# Editing a minibinder against H/ACA ribonucleoprotein complex subunit 2

The target is H/ACA ribonucleoprotein complex subunit 2 from Pentapetalae.

Target sequence: MGSDGEADKTAQKEREKKLLALAPIAKPLAGKKLCKRTFKLVRRAAEHKCLKRGVKEVVKSIRRGNKGLCVIAGNISPIDVITHLPILCEEADIPYIYVPAKEDLANAGATKRPTCCVLVQTKPTKGELAQEEQEKLKADYEQVVSDVSELAASMF

Starting binder: MSLEELLKEAIERVENEEMREYSSLWLEALIKSNNPRKRLRRARKIAFSLVEYFGLVGKSKISPKKFKGKASYEEVKEFVKKLLEEVRSQ

Modelled complex:
Amino acid sequence: MGSDGEADKTAQKEREKKLLALAPIAKPLAGKKLCKRTFKLVRRAAEHKCLKRGVKEVVKSIRRGNKGLCVIAGNISPIDVITHLPILCEEADIPYIYVPAKEDLANAGATKRPTCCVLVQTKPTKGELAQEEQEKLKADYEQVVSDVSELAASMF
Amino acid sequence: MSLEELLKEAIERVENEEMREYSSLWLEALIKSNNPRKRLRRARKIAFSLVEYFGLVGKSKISPKKFKGKASYEEVKEFVKKLLEEVRSQ
């Protein structure tokens, strides 16, 4: 256990160093309350097939002119895969926010695969939502987007 | 020196590869923009992130909390100058 404990300690130290270096990058970062609201929104969007998952799908949708809320995992390594995403979002006037862990994002998005980013939308890719469910999704969406916008404005 | 030149120098002093790549991409986005509001917002973002980074790695005592969310171009420039003074002395 000693050598395993030493290896675990070293690996933990390296993870902590990477997380410390990522903190300046992962902005705006959702605090506890906003994180819970964001995950609730992501879950609702996933239930209604209003969620794009992964860098390829998210970028494709944004480049096609689709709007939404982009949620990005803040503990991604290597970050070069998603480094362009905030810039793309800003150019397209799409709000974005970081959340602490990709595992939590995956759980909220109802997927078994680790998910680095999602795009929350209020209309499904296929089919239609009942009017009541559409209004609930839209209300949740607008609340979170408002909170994200206020957070970003307070920093930059 | 222009704010862009100051930011470029600060980025060159970033040792962490991921932070350097991040800040370089945002600087490129800043330089390419013709929109003054977007240019200033991007400048604030880069400066805020650099101040936090150099504080975390122990090369600057400047607190990111003193960075105003609505800092003017000149205020951002002064923050970056102060940051560079501290980082250069390392």

Every structure and change in binding described here is computed rather than measured.

## Design 1

Do the binder edits W26->L and K45->I cost any predicted binding? No, binding holds, and the starting binder remains the parent sequence.

On binder helix 2, W26 covers target P86, I87 and E90, whereas leucine reaches only I87. On helix 3, isoleucine gives up lysine's hydrogen bonds to target Y96 and the K27 backbone, keeps touching F156 and adds E90. The new packing may offset the losses.

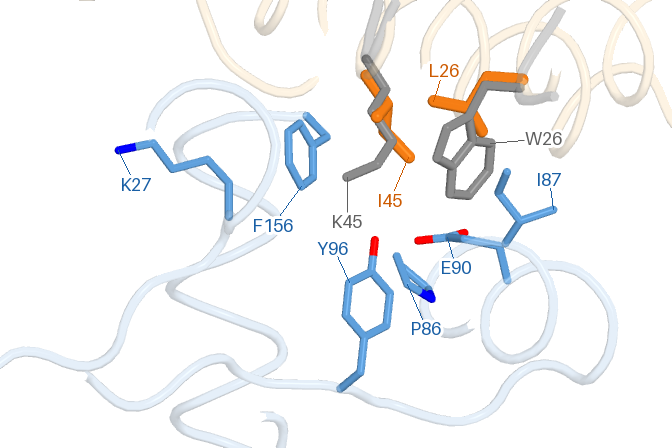
K45->I and W26->L near target K27, I87, E90 and F156, with old side chains gray, new ones orange and target residues blue. Only one of the repeated predictions is pictured each time, with dashes for its possible hydrogen bonds; only those that persist from model to model count as bonds in the text.

## Design 2

With E18->N and R44->A, is predicted binding tighter, looser or the same? Looser, so both edits are dropped.

Binder position 18 still touches target I79, and 44 still touches target F156, but both lose their charge. Contacts slip elsewhere, including binder K38's salt bridge to target E91. Neither edit can be singled out.

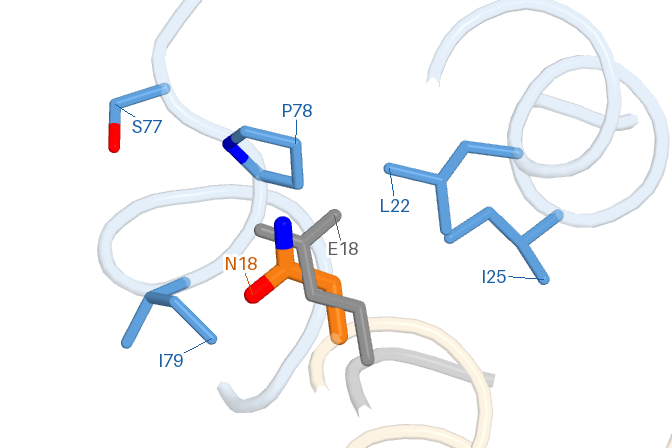
E18->N beside target I25, P78 and I79.

## Design 3

How does M19->R with R41->S rank against the parent sequence in predicted binding? Far below it.

Arginine keeps methionine's contact with target P24 but brings charge to a nonpolar ring, from which binder E52 and Y53 withdraw. Binder R41 only grazes target E90 and F156, and serine grazes just E90. Either edit could be responsible.

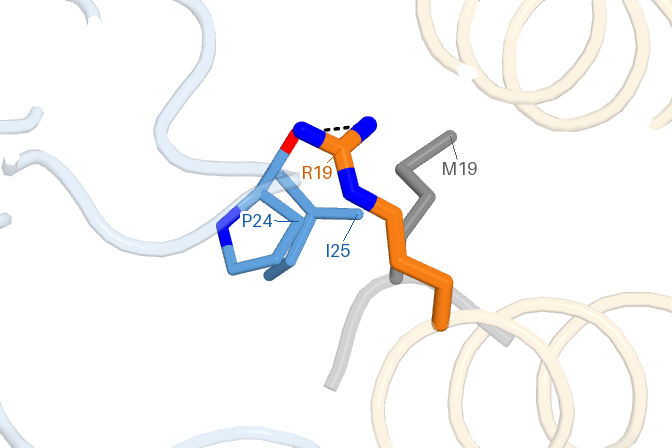
M19->R beside target P24 and I25.

## Design 4

Is W26->T with K45->L a predicted gain, a loss or neutral? A large loss.

The binder sits differently: T26 retains only target I87 from tryptophan's patch, and L45 meets target I25 and I87 in place of K27, Y96 and F156. Since Design 1 tolerates changes at both positions, the trouble may be threonine's small, polar side chain or leucine's shape at 45.

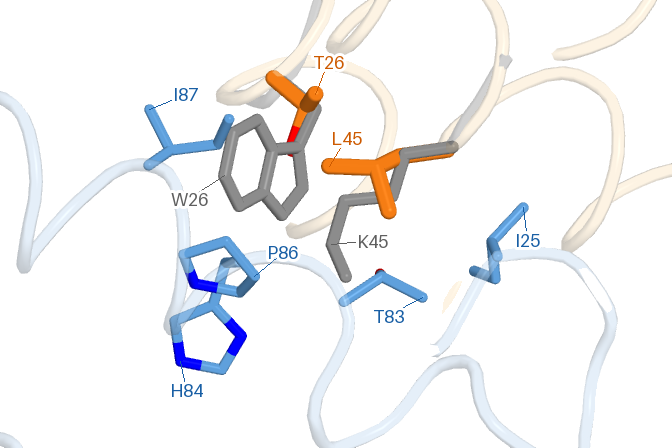
K45->L and W26->T near target I25, P86 and I87, with the old binder laid onto the new pose.

## Design 5

Are L25->K and R42->V expected to disrupt association? No, it is about unchanged, and the parent sequence stays.

Binder position 25 trades packing against target T83 and H84 for a hydrogen bond to T83. Valine abandons arginine's salt bridges to target E90 and E91, suggesting that they are dispensable.

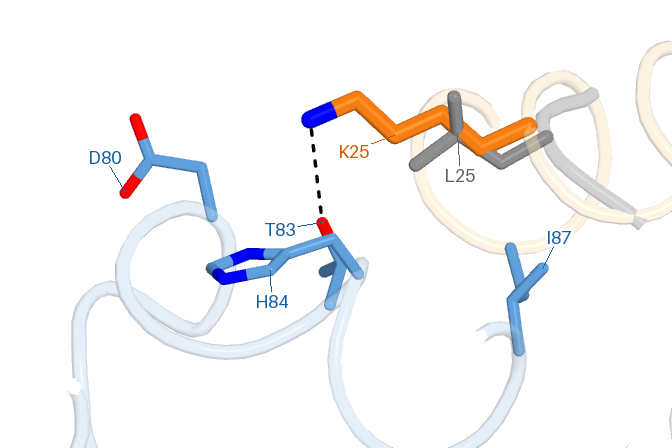
L25->K near target D80, T83, H84 and I87.

## Design 6

Do M19->L and R44->P cost any predicted binding? Yes, a great deal.

Leucine still rests on target P24, and proline on target F156. However, proline lacks the backbone hydrogen that a helix relies on. Distortion of helix 3 could explain why binder R42 loses its salt bridge to target E90 and binder F48 leaves target M155.

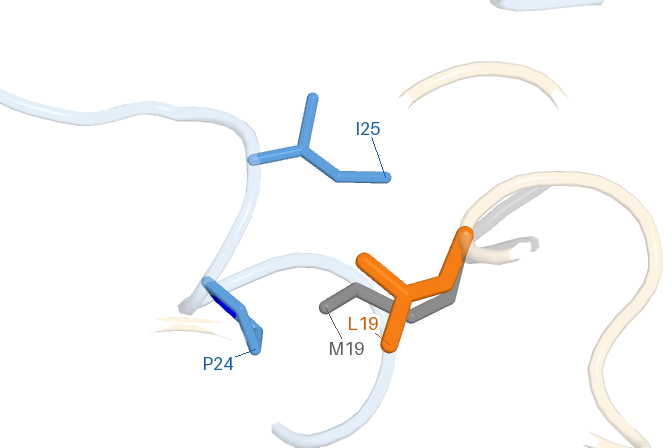
M19->L beside target P24 and I25.

## Design 7

What is the predicted verdict on Y22->L with Y53->D: tighter, looser or the same? Much looser.

In the parent sequence, Y22 lies against target I25 and Y53 against target P24. The edited binder cannot be placed reliably, so its contacts are unknown. Removing both rings and adding a charge plausibly suits this nonpolar patch poorly.

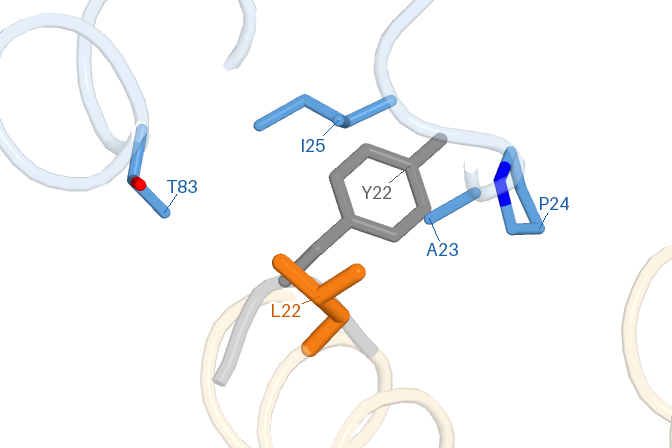
Y22->L with target A23, P24, I25 and T83.

## Design 8

Where does R41->S with F67->H rank in predicted binding? Far below the parent sequence.

Serine loses arginine's faint contact with target F156, and histidine, in a binder loop, loses phenylalanine's with target M155. Binder K45 also lets go of target K27 and F156. R41->S appears in Design 3 too, which casts suspicion on it without isolating it.

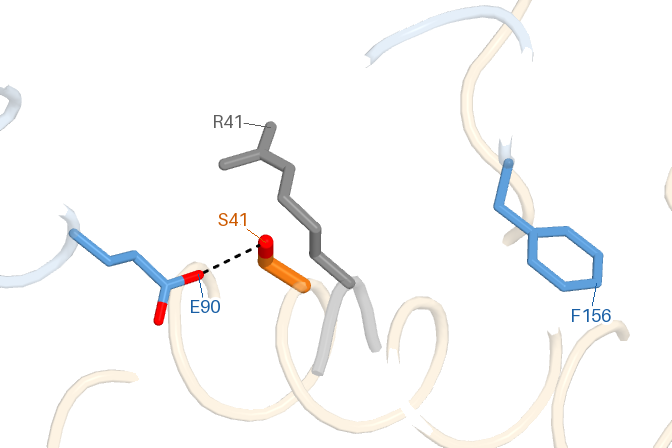
R41->S near target E90 and F156.

## Design 9

Should E18->I with F48->Y be labelled a predicted gain, a loss or neutral? A gain, and both edits enter the parent sequence.

Glutamate touches only target I79, while isoleucine also reaches target K18 and A21, probably fitting this largely nonpolar surface better. Nearby, binder N16 and E17 form polar contacts with target K17. Tyrosine keeps target M155 and F156 but leaves K27. The contacts point toward I18, though the gain belongs to the pair.

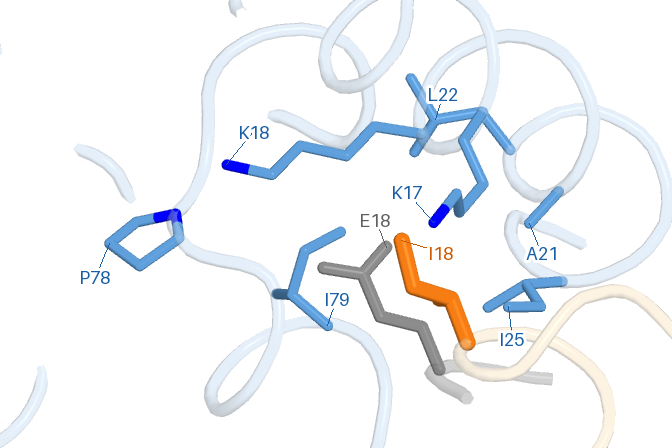
E18->I among target K17, K18, A21 and I79.

## Design 10

Do L25->P and L56->M disrupt the modelled association? Yes, it weakens.

Methionine adds target A23 to leucine's contacts with target L20 and P24. Proline keeps target H84 but loses T83, and it may strain binder helix 2 enough to outweigh the added packing.

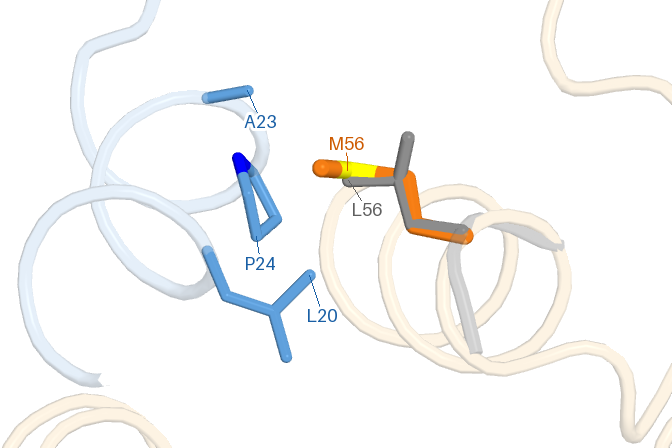
L56->M beside target L20, A23 and P24.

## Design 11

Is there a predicted binding cost to K38->R with L56->S? Yes, a large one.

Arginine preserves the salt bridge to target D93 but loses lysine's hydrogen bond to the target E91 backbone. Serine only skims target L20, where leucine packs against it. Uncovering that nonpolar surface is a plausible cause.

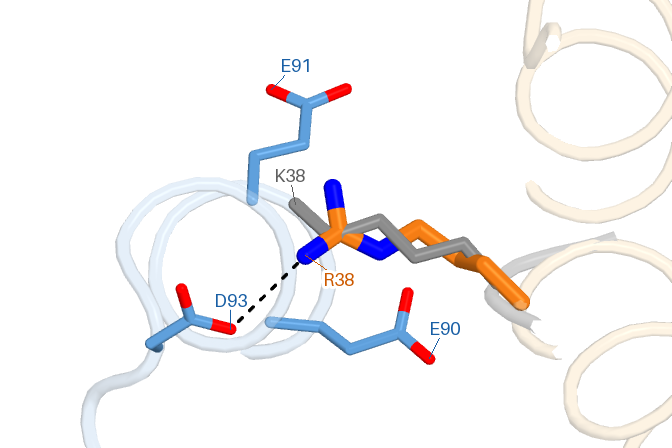
K38->R near target E90, E91 and D93.

## Design 12

How does R42->Y with K45->I rank against the parent sequence in predicted binding? Above it, so both edits are carried forward.

Tyrosine lies against target E90 without arginine's salt bridges. Isoleucine again exchanges lysine's hydrogen bonds for packing on target E90 while keeping F156. Binder R41 now presses against target F156 and hydrogen-bonds to its backbone. Because K45->I also appears in the neutral Design 1, any benefit from it may depend on its neighbors.

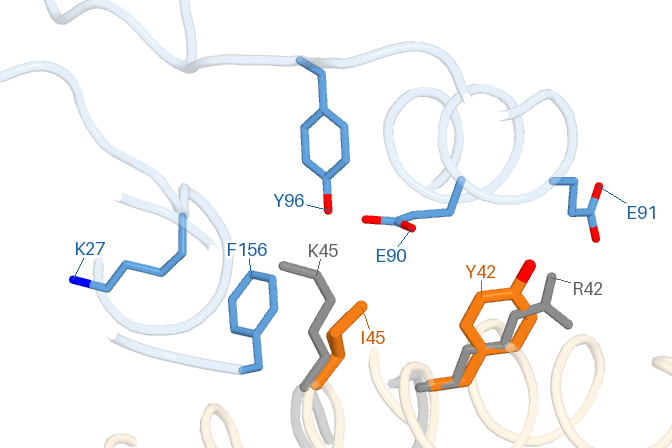
K45->I and R42->Y near target K27, E90, E91, Y96 and F156.

## Design 13

Is E52->V with K70->Q a gain, a loss or neutral for computed binding? Neutral, and neither edit is kept.

Valine forfeits the salt bridge to target K27 but touches A23 as well as P24. Binder Q70 gains a hydrogen bond to the target F156 backbone as binder R41 loses its own. These exchanges appear to cancel.

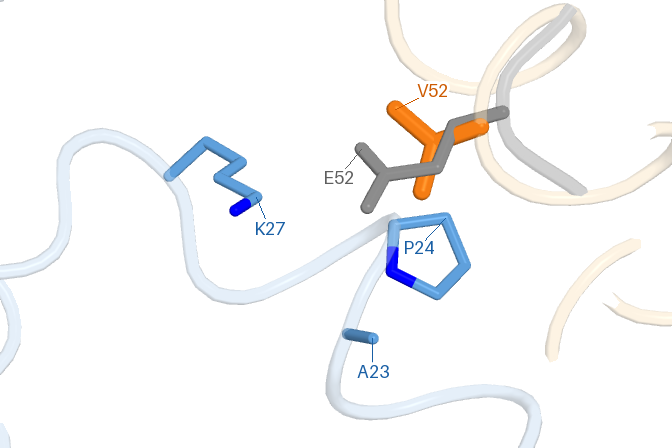
E52->V beside target A23, P24 and K27.

## Design 14

Are E17->G and R44->E predicted to disrupt association? Yes, it is weakened.

Binder position 17 has no lasting target contact before or after, though glycine could loosen its helix. Glutamate at 44 loses arginine's packing against target F156 and may be repelled by the carboxylate that ends the target chain there.

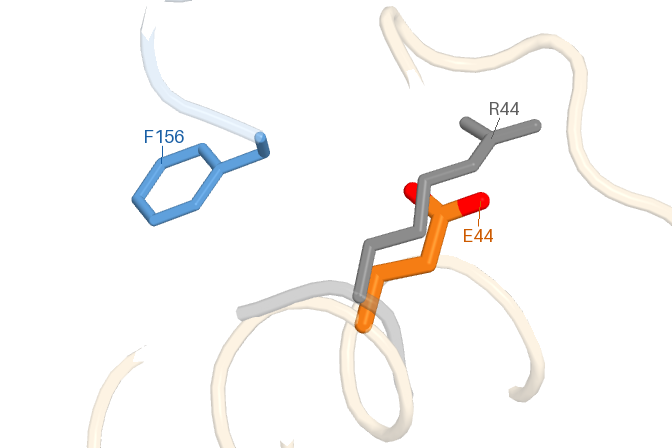
R44->E beside target F156.

## Design 15

Do L25->F and K38->F cost any predicted binding? Yes, binding drops.

Binder F25 keeps target H84 and adds I87. Binder F38, however, cannot reproduce lysine's hydrogen bond to the target E91 backbone or its salt bridge to D93. That acidic patch probably prefers a positive partner.

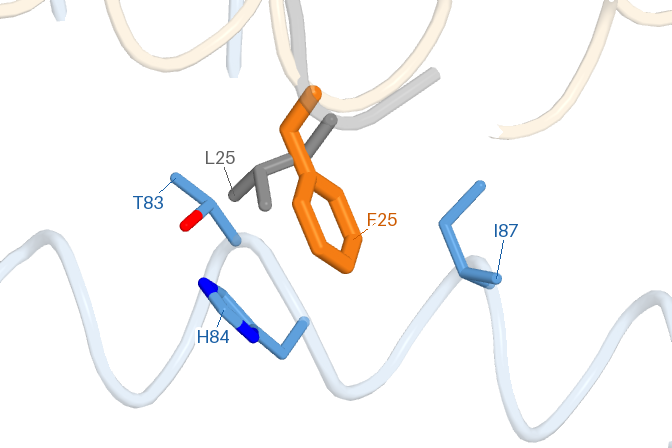
L25->F near target T83, H84 and I87.

## Design 16

With Y22->H and F67->Y, is predicted binding tighter, looser or the same? About the same, so the parent sequence stands.

Histidine preserves tyrosine's packing against target I25 and T83, suggesting that a smaller ring can serve. At binder position 67, either ring merely brushes target M155.

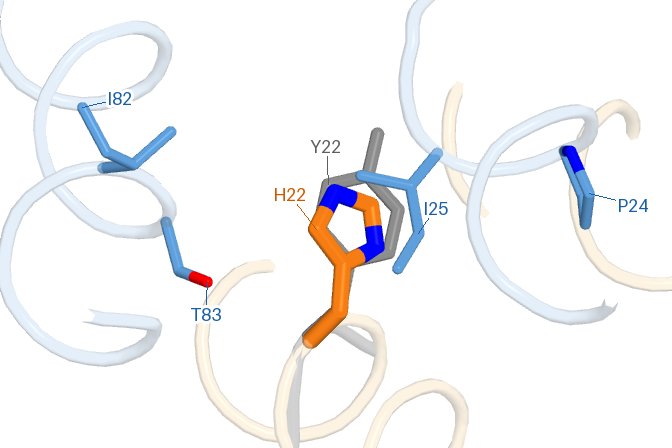
Y22->H near target P24, I25, I82 and T83.

## What the target wants

The best design is Design 12, which carries E18->I, R42->Y, K45->I and F48->Y. It is predicted to bind far better than the start, with a confidently modelled interface.

Final binder: MSLEELLKEAIERVENEIMREYSSLWLEALIKSNNPRKRLRYARIIAYSLVEYFGLVGKSKISPKKFKGKASYEEVKEFVKKLLEEVRSQ

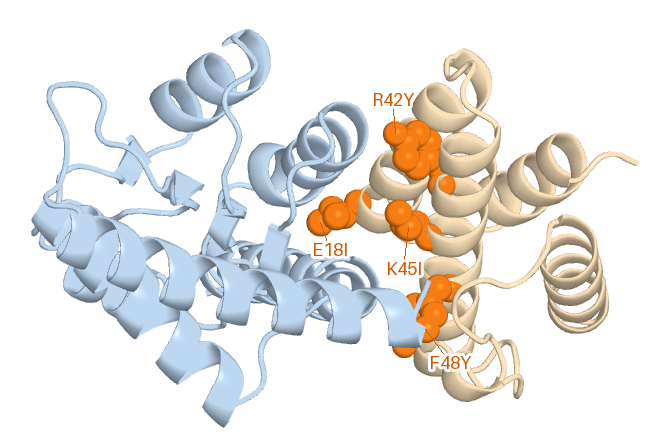
The final complex, with the target pale blue, the binder pale orange and side chains that differ from the start as orange spheres.

The predictions favor nonpolar and aromatic packing from two binder helices, although paired edits leave each position's role an inference. On helix 2, I18 meets target A21 and I79, a ring at 22 covers target I25 and T83, and L25 and W26 lie along the target's H84 to E90 stretch. On helix 3, Y42, I45 and Y48 cover target E90, F156 and M155. Binder M19, Y53 and L56 supply bulky side chains for target P24 and L20.

Positive charge is favored selectively: binder K38 beside target E91 and D93, and binder R41 and R44 near target F156. The charges at binder positions 42, 45 and 52 appear replaceable.

The predictions argue against proline in these helices, removing the positive side chains at 38, 41 or 44, and placing charged or small polar residues at 19, 53 or 56.